Nanobody design against a Flavobacterium PH domain-containing protein

The target is a PH domain-containing protein from Flavobacterium, possibly a single domain of it: MKKSTYLYSFIMEYDDGSYISQVEATNEREAMISWLENLDITTIDNFSLNDKIRLIEENFIEENPILISGCKNIWCFGLRIKKNKALALVNMIKTLK

The starting nanobody, numbered sequentially along its chain: QVQLQESGGGLVQPGGSLRLSCAASGSISSIRVLGWYRQDPGKGRELVALIFRGGNIDYAGSVKGRFTISRDNAKNTVYLEMSSLKPEDTAVYYCNALDYYYGERPENFWGQGTQVTVSS

Predicted complex (target, then binder):
């Protein structure tokens, strides 16, 4: 059975930076997983490869993303990348292809 | 549920090359992350390279440009091609499989390690 894919856009605000990227996925959970797996951390200050694998091992997808009140197809979630930095705030938007 | 066995370690001169292999007891095609770590005695394991099921690859900065991770799903084998080796690369190298799925705890599987020694 062929499942439809959607384009998801991610905007991460972290450590005074803003980072935008996109993935295709069948749903919001797979979009979050695919986004982190494909995220190019070499362009992000204070985000190491060890941080990336730790977030995966800590099962970062365990909590549902929060649908933004008053919006359609916009969610947010947080990532604790470094304990001594502010929580990274990520907006996920399902966009038209 | 997967057992991993590394091979291909050995003694090599600085500037030399080695290829490490990691044979899996079962299919690796569905495993979400395969990787190589290394460890000096008395220190924690250091991440070297990751290859994701979707094809994305990440390297530690200290090995980028010198090491190449790859996988052969038909042979259930993960490789680490190491070139331009330095004394600092001396370590026990471990193969790792990390699998995760929504609603289940992530699972790590480790090999027993293979020694790489780069001597001047």
């Amino acid at each position: 059975m062929k499942k439809s894919t959607y384009l998801y856009s991610f905007i991460m605000e972290y450590d005074d930076g803003s980072y935008i990227s996109q993935v295709e996925a069948t749903n919001e959970r797979e979009a979050m997983i695919s986004w982190l797996e494909n995220l190019d951390i070499t362009t992000i200050d204070n985000f190491s490869l060890n941080d990336k694998i730790r977030l995966i091992e800590e099962n970062f997808i365990e909590e549902n993303p929060i649908l933004i009140s008053g919006c359609k197809n916009i969610w947010c979630f947080g990532l604790r990348i470094k304990k001594n930095k502010a929580l990274a705030l990520v907006n996920m938007i399902k966009t038209l292809k | 549920q997967v057992q991993l066995q590394e091979s291909g370690g050995g003694l090599v001169q600085p500037g030399g090359s080695l290829r490490l292999s990691c044979a899996a007891s079962g299919s690796i095609s569905s495993i979400r992350v395969l990787g190589w770590y290394r460890q000096d005695p008395g220190k924690g394991r250091e991440l070297v390279a990751l290859i994701f099921r979707g094809g994305n690859i990440d390297y530690a900065g200290s090995v980028k440009g010198r090491f190449t991770i790859s996988r052969d799903n038909a042979k259930n084998t993960v490789y680490l091609e190491m070139s331009s080796l330095k004394p600092e690369d001396t370590a026990v190298y471990y193969c790792n499989a990390l699998d995760y799925y929504y609603g289940e705890r992530p699972e790590n599987f480790w090999g027993q390690g293979t020694q790489v020694t780069v001597s001047s």

Every structure and outcome here reflects a computer model's view of the interface, and none is a laboratory measurement.

The binder bearing V33T+D58S+Y102D is predicted to stick to the target far worse than the starting design, which remains the incumbent. The model cannot place this mutant reliably. In the incumbent, V33 only grazes target I53, but D58 forms a salt bridge with target K52 and rests against L49, while Y102 hydrogen-bonds to target R29 and lies against I61. Serine has no charge and aspartate no ring, so either loss could matter, but the swaps cannot be judged separately.

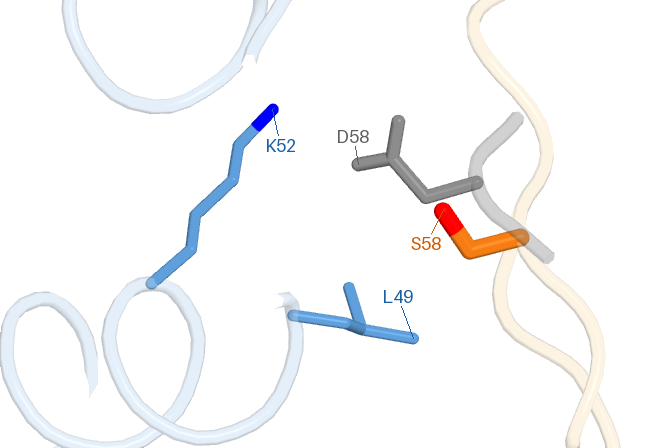
D58S beside target L49 and K52, with the old side chain gray, the new one orange and target residues blue. Dashes in these pictures mark polar contacts in a single prediction; only those that persist from model to model count as bonds in the text.

For the L50R mutant, predicted binding shows a large loss relative to the incumbent. L50, in CDR2, nestles against L49 and I53 on a target helix, and with arginine there no dependable complex emerges. A long, charged side chain is probably a poor match for this hydrophobic patch.

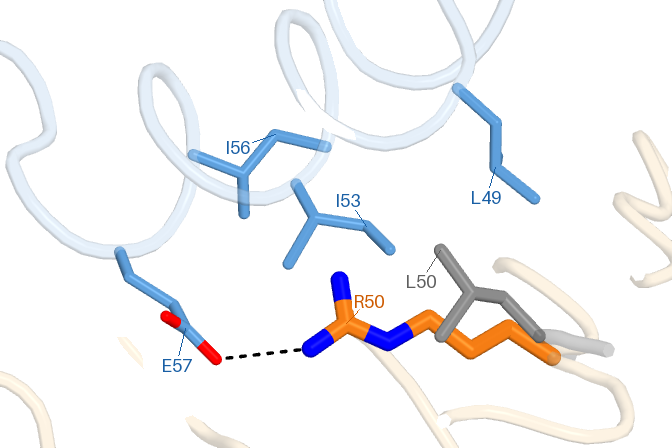
L50R with target L49, I53, I56 and E57.

If L98Y is made, binding is likely to be far poorer. L98, in CDR3, sits against target I53 and E57, whereas the tyrosine mutant has no trustworthy docked position. The site may lack room for a rigid ring and its hydroxyl.

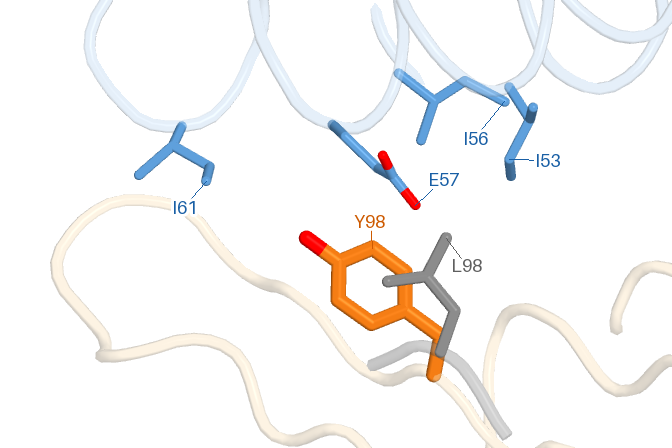
L98Y with target I53, I56, E57 and I61.

The model suggests that R32S leaves affinity much lower than before. R32, in CDR1, forms salt bridges with target E30 and E37. Serine has neither the reach nor the charge to replace them, which may explain why the binder's placement becomes uncertain.

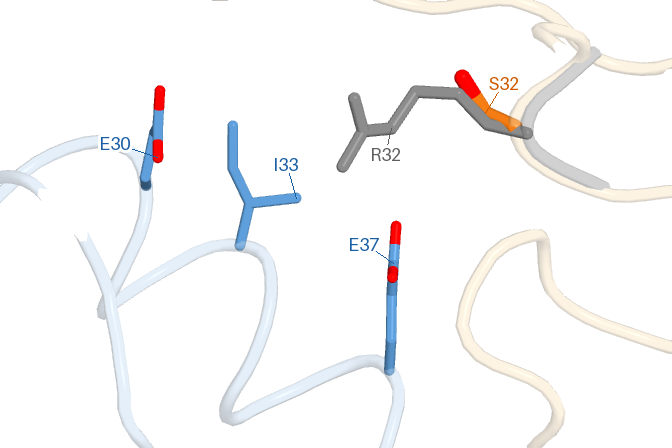
R32S with target E30, I33 and E37.

The binder bearing R105P is expected to hold the target better than the incumbent, and it takes over that role. R105, in CDR3, has no steady partner on the target, and proline merely brushes target N59. These contacts do not explain the gain. Proline restricts the backbone, so it may help hold the loop in a useful shape.

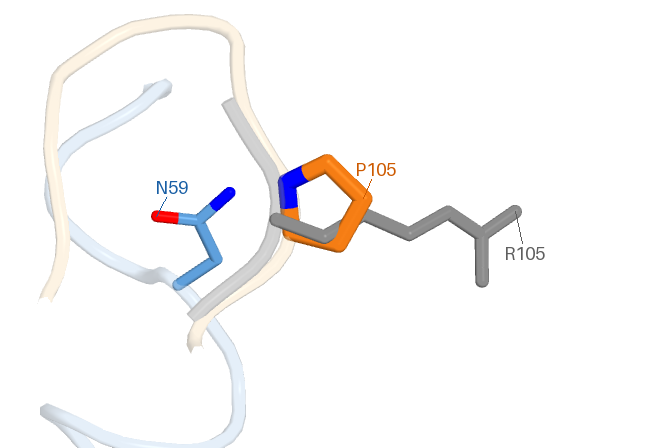
R105P near target N59.

With R32W+D58V+Y100L, the computed result is a large loss against the incumbent, and no reliable binding arrangement is found. The swaps remove the salt bridges from R32 to target E30 and E37 and from D58 to target K52. They also remove Y100, which hydrogen-bonds to target E37 and covers I56 and I61. None of the hydrophobic replacements can supply that polar chemistry. Given the R32S result, losing the arginine could be enough by itself.

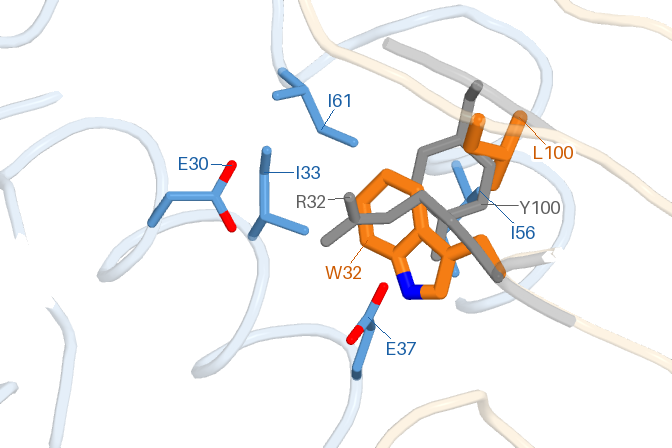
R32W and Y100L with target E30, I33, E37, I56 and I61, the mutant laid onto the earlier design's pose.

If R32T+Y102R+G103N is made, binding is expected to be far weaker, and the model again settles on no convincing complex. Threonine gives up the salt bridges of R32. Y102 lies against target R29, I61 and E62, so an arginine there could bring like charges together, while G103 only skims target E62. The individual effects are unknown, although this is another large drop that involves replacing R32.

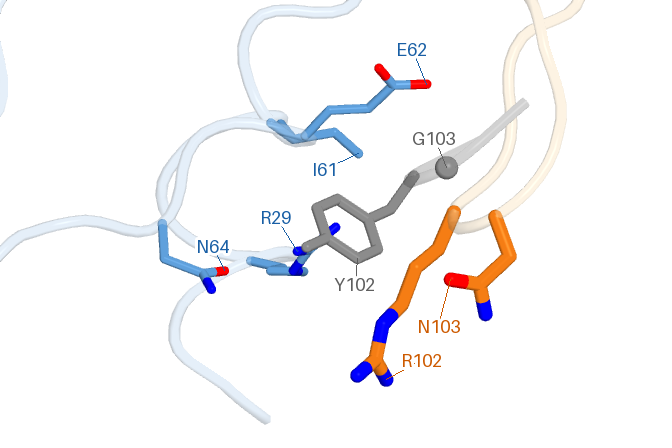
Y102R and G103N with target R29, I61, E62 and N64.

The model suggests that P106K raises affinity, and this mutant becomes the incumbent, with P105 retained. P106, in CDR3, leans on target E57 and N59. Lysine keeps the contact with E57 and adds a hydrogen bond to the backbone of target E58. The new bond is a plausible source of the gain, and a positive side chain should also suit this acidic stretch.

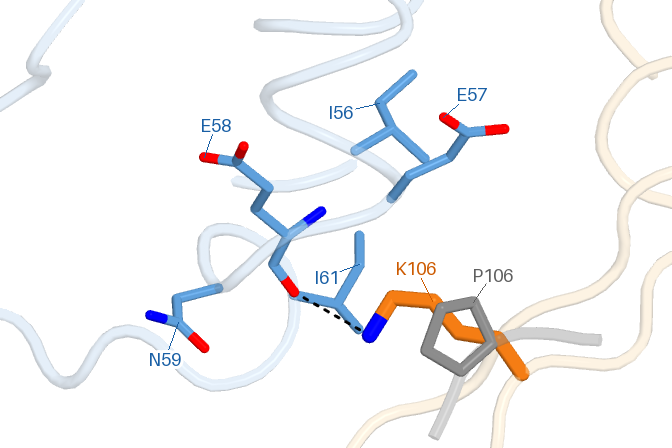
P106K with target I56, E57, E58, N59 and I61.

The binder bearing F52E+Y100H+Y101L is predicted to stick far worse than the incumbent, and its position on the target is unresolved. F52, in CDR2, lies across target E37, K52 and I56, so glutamate there trades a hydrophobic ring for a negative charge near E37. Histidine may be too short to reproduce the hydrogen bond from Y100 to target E37 or its cover of I56 and I61. Y101 has only glancing contact with target I61 and E62, making the other swaps the likelier causes.

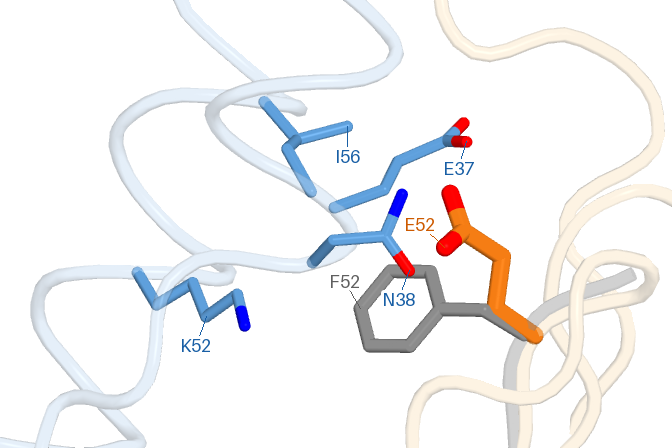
F52E with target E37, N38, K52 and I56, the mutant laid onto the earlier design's pose.

For L34V+N56R+Y101G, predicted binding shows a gain over the incumbent, and all three swaps are carried forward. Binder position 34 has no steady target contact with either side chain. In CDR2, N56 hydrogen-bonds to the backbone of target E37 and touches N38. R56 gives up that bond but keeps the N38 contact and forms a salt bridge with D40 in a target loop, despite approaching the like charge of target K52.

G101 lightly touches target I33, I61 and E62, while its neighbor Y102 regains the hydrogen bond to target R29 seen in the starting design. Both the new salt bridge and a more adaptable CDR3 could contribute, but no swap is tested alone.

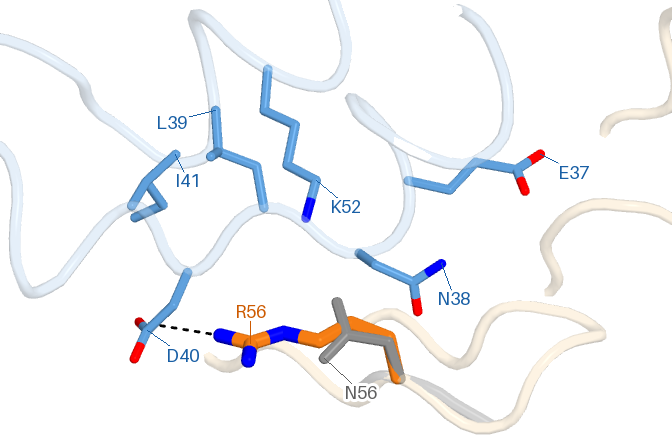
N56R with target E37, N38, L39, D40, I41 and K52.

If Y102N is made, binding is likely to be poorer. In the new incumbent, Y102 hydrogen-bonds to target R29 and N64 and rests against R29 and E62. Asparagine keeps no steady contact, presumably because it is too short. Nearby, the backbone of binder G103 loses its hydrogen bond to target E62, and the bond from binder K106 shifts from the backbone of target E58 to that of E57. The tyrosine therefore seems to help position the surrounding loop.

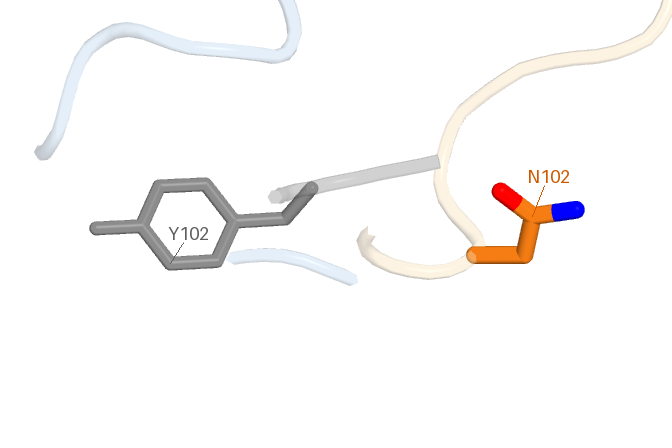
Y102N, with the old binder laid onto the new pose and no target residue close enough to be drawn.

The model suggests that E104K leaves affinity about where it was, so the incumbent stays. Both glutamate and lysine at this CDR3 position only graze target E62. Reversing a charge near an acidic surface apparently achieves little when the side chain has no close partner.

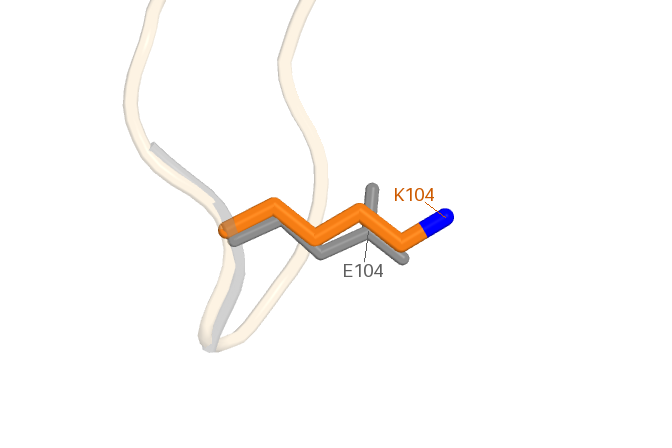
E104K, with no target residue close enough to be drawn.

The binder bearing L50F is predicted to stick less well than the incumbent. Leucine meets both target L49 and I53, but phenylalanine meets only L49. Binder F52 picks up contact with target I53, and binder D58 with target I41, without making up the difference. The ring is tolerated better than arginine was, which suggests that the patch favors hydrophobic character and, beyond that, the size and shape of leucine.

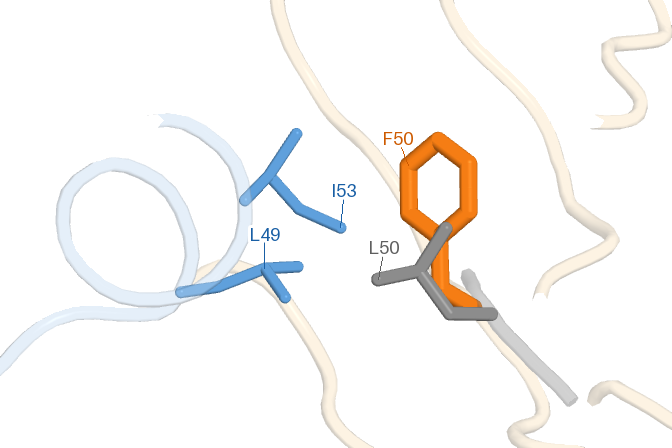
L50F with target L49 and I53.

For R32K, computed binding falls far below that of the incumbent. Lysine keeps the positive charge but loses the salt bridges to target E30 and E37, retaining only a faint touch on E37. Elsewhere, binder L47 loses contact with target I53 and binder Y102 loses its hydrogen bonds to target R29 and N64, although binder K106 gains one to the backbone of target E57. Charge alone seems insufficient: the longer reach and broad guanidinium group of arginine probably let it span both glutamates.

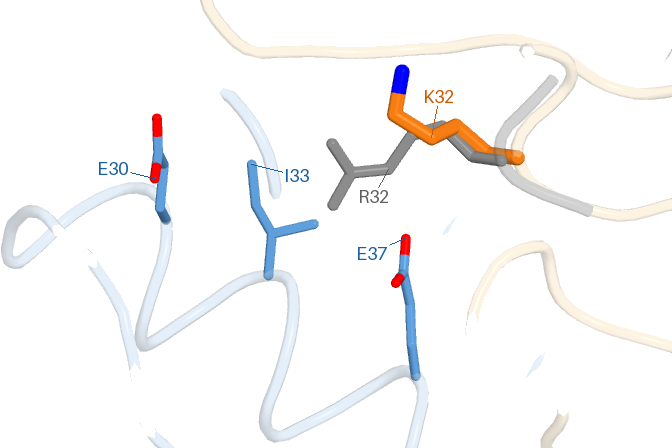
R32K with target E30, I33 and E37.

If Y102F+E104Y+N108G is made, binding is expected to be poorer. F102 still rests against target R29 and E62, but without the hydroxyl it makes no hydrogen bond to R29 or N64. Y104, like the glutamate it replaces, just skims target E62, and G108 loses the light touch of N108 on target E57. The bond from binder K106 again moves from the backbone of target E58 to that of E57. The missing hydroxyl is a reasonable suspect, though the other swaps may share the cost.

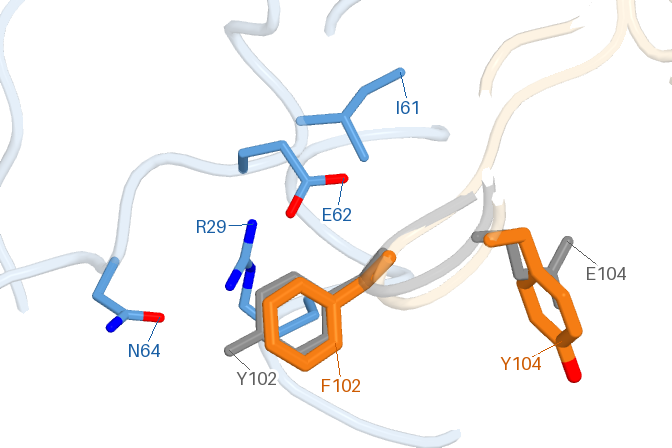
Y102F and E104Y with target R29, I61, E62 and N64.

The model suggests that L50F+Y100D+G101A leaves affinity far lower than before. Here F50 touches target I53 but not L49. Y100 had covered target I33, E37, I56 and I61 and hydrogen-bonded to E37, whereas D100 makes no steady contact, and A101 loses the light contacts of glycine. Binder R32 also loses its salt bridge to target E30, and binder Y102 its hydrogen bond to target R29 and its contact with E62. New contacts from binder F52 to target I53 and from binder K106 to the target E57 backbone do not compensate. L50F alone costs less, so the CDR3 swaps probably add to the damage, most plausibly by putting a short acid on a largely hydrophobic surface beside target E37.

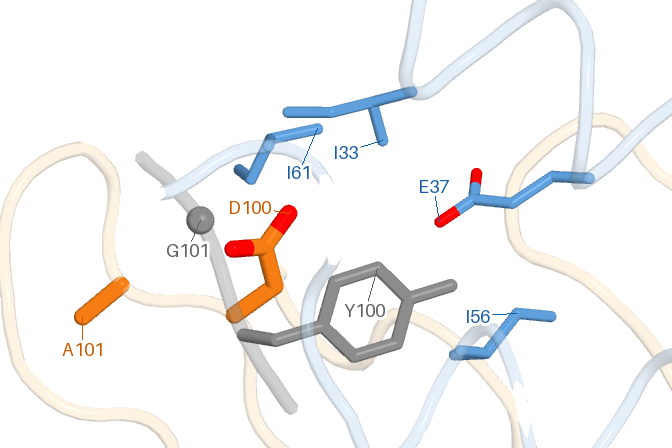
Y100D and G101A with target I33, E37, I56 and I61.

The best design overall carries L34V+N56R+Y101G+R105P+P106K. It is predicted to bind far better than the starting nanobody, and its interface is modelled with confidence.

Its sequence is: QVQLQESGGGLVQPGGSLRLSCAASGSISSIRVVGWYRQDPGKGRELVALIFRGGRIDYAGSVKGRFTISRDNAKNTVYLEMSSLKPEDTAVYYCNALDYGYGEPKENFWGQGTQVTVSS

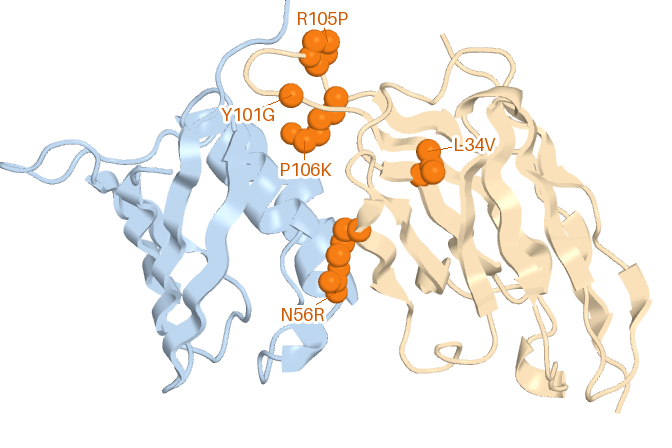
The whole final complex, with the target pale blue, the binder pale orange and side chains that differ from the start as orange spheres.

The predictions favor a binder that covers the target's hydrophobic helical surface and pairs with the polar residues around it. Leucines at binder positions 47, 50 and 98 meet target L49 or I53 in the starting design, and single swaps support keeping leucine at 50 and 98. Binder R32 is strongly preferred for bridging target E30 and E37, and Y102 offers both a ring and a hydroxyl to the region around target R29, E62 and N64. Binder F52 and Y100 cover target I56 and E37, and D58 pairs with target K52, although these positions are changed only in combinations.

Around that core, the predictions favor proline at binder position 105, lysine at 106 to reach the target backbone near E58, and, as part of a joint change, arginine at 56 facing target D40 and glycine at 101. They argue against replacing R32, even with lysine, against charge or a ring at 50, tyrosine at 98, and shorter side chains at 100 or 102. Added positive charge without a close partner, as at 104, brings no predicted benefit.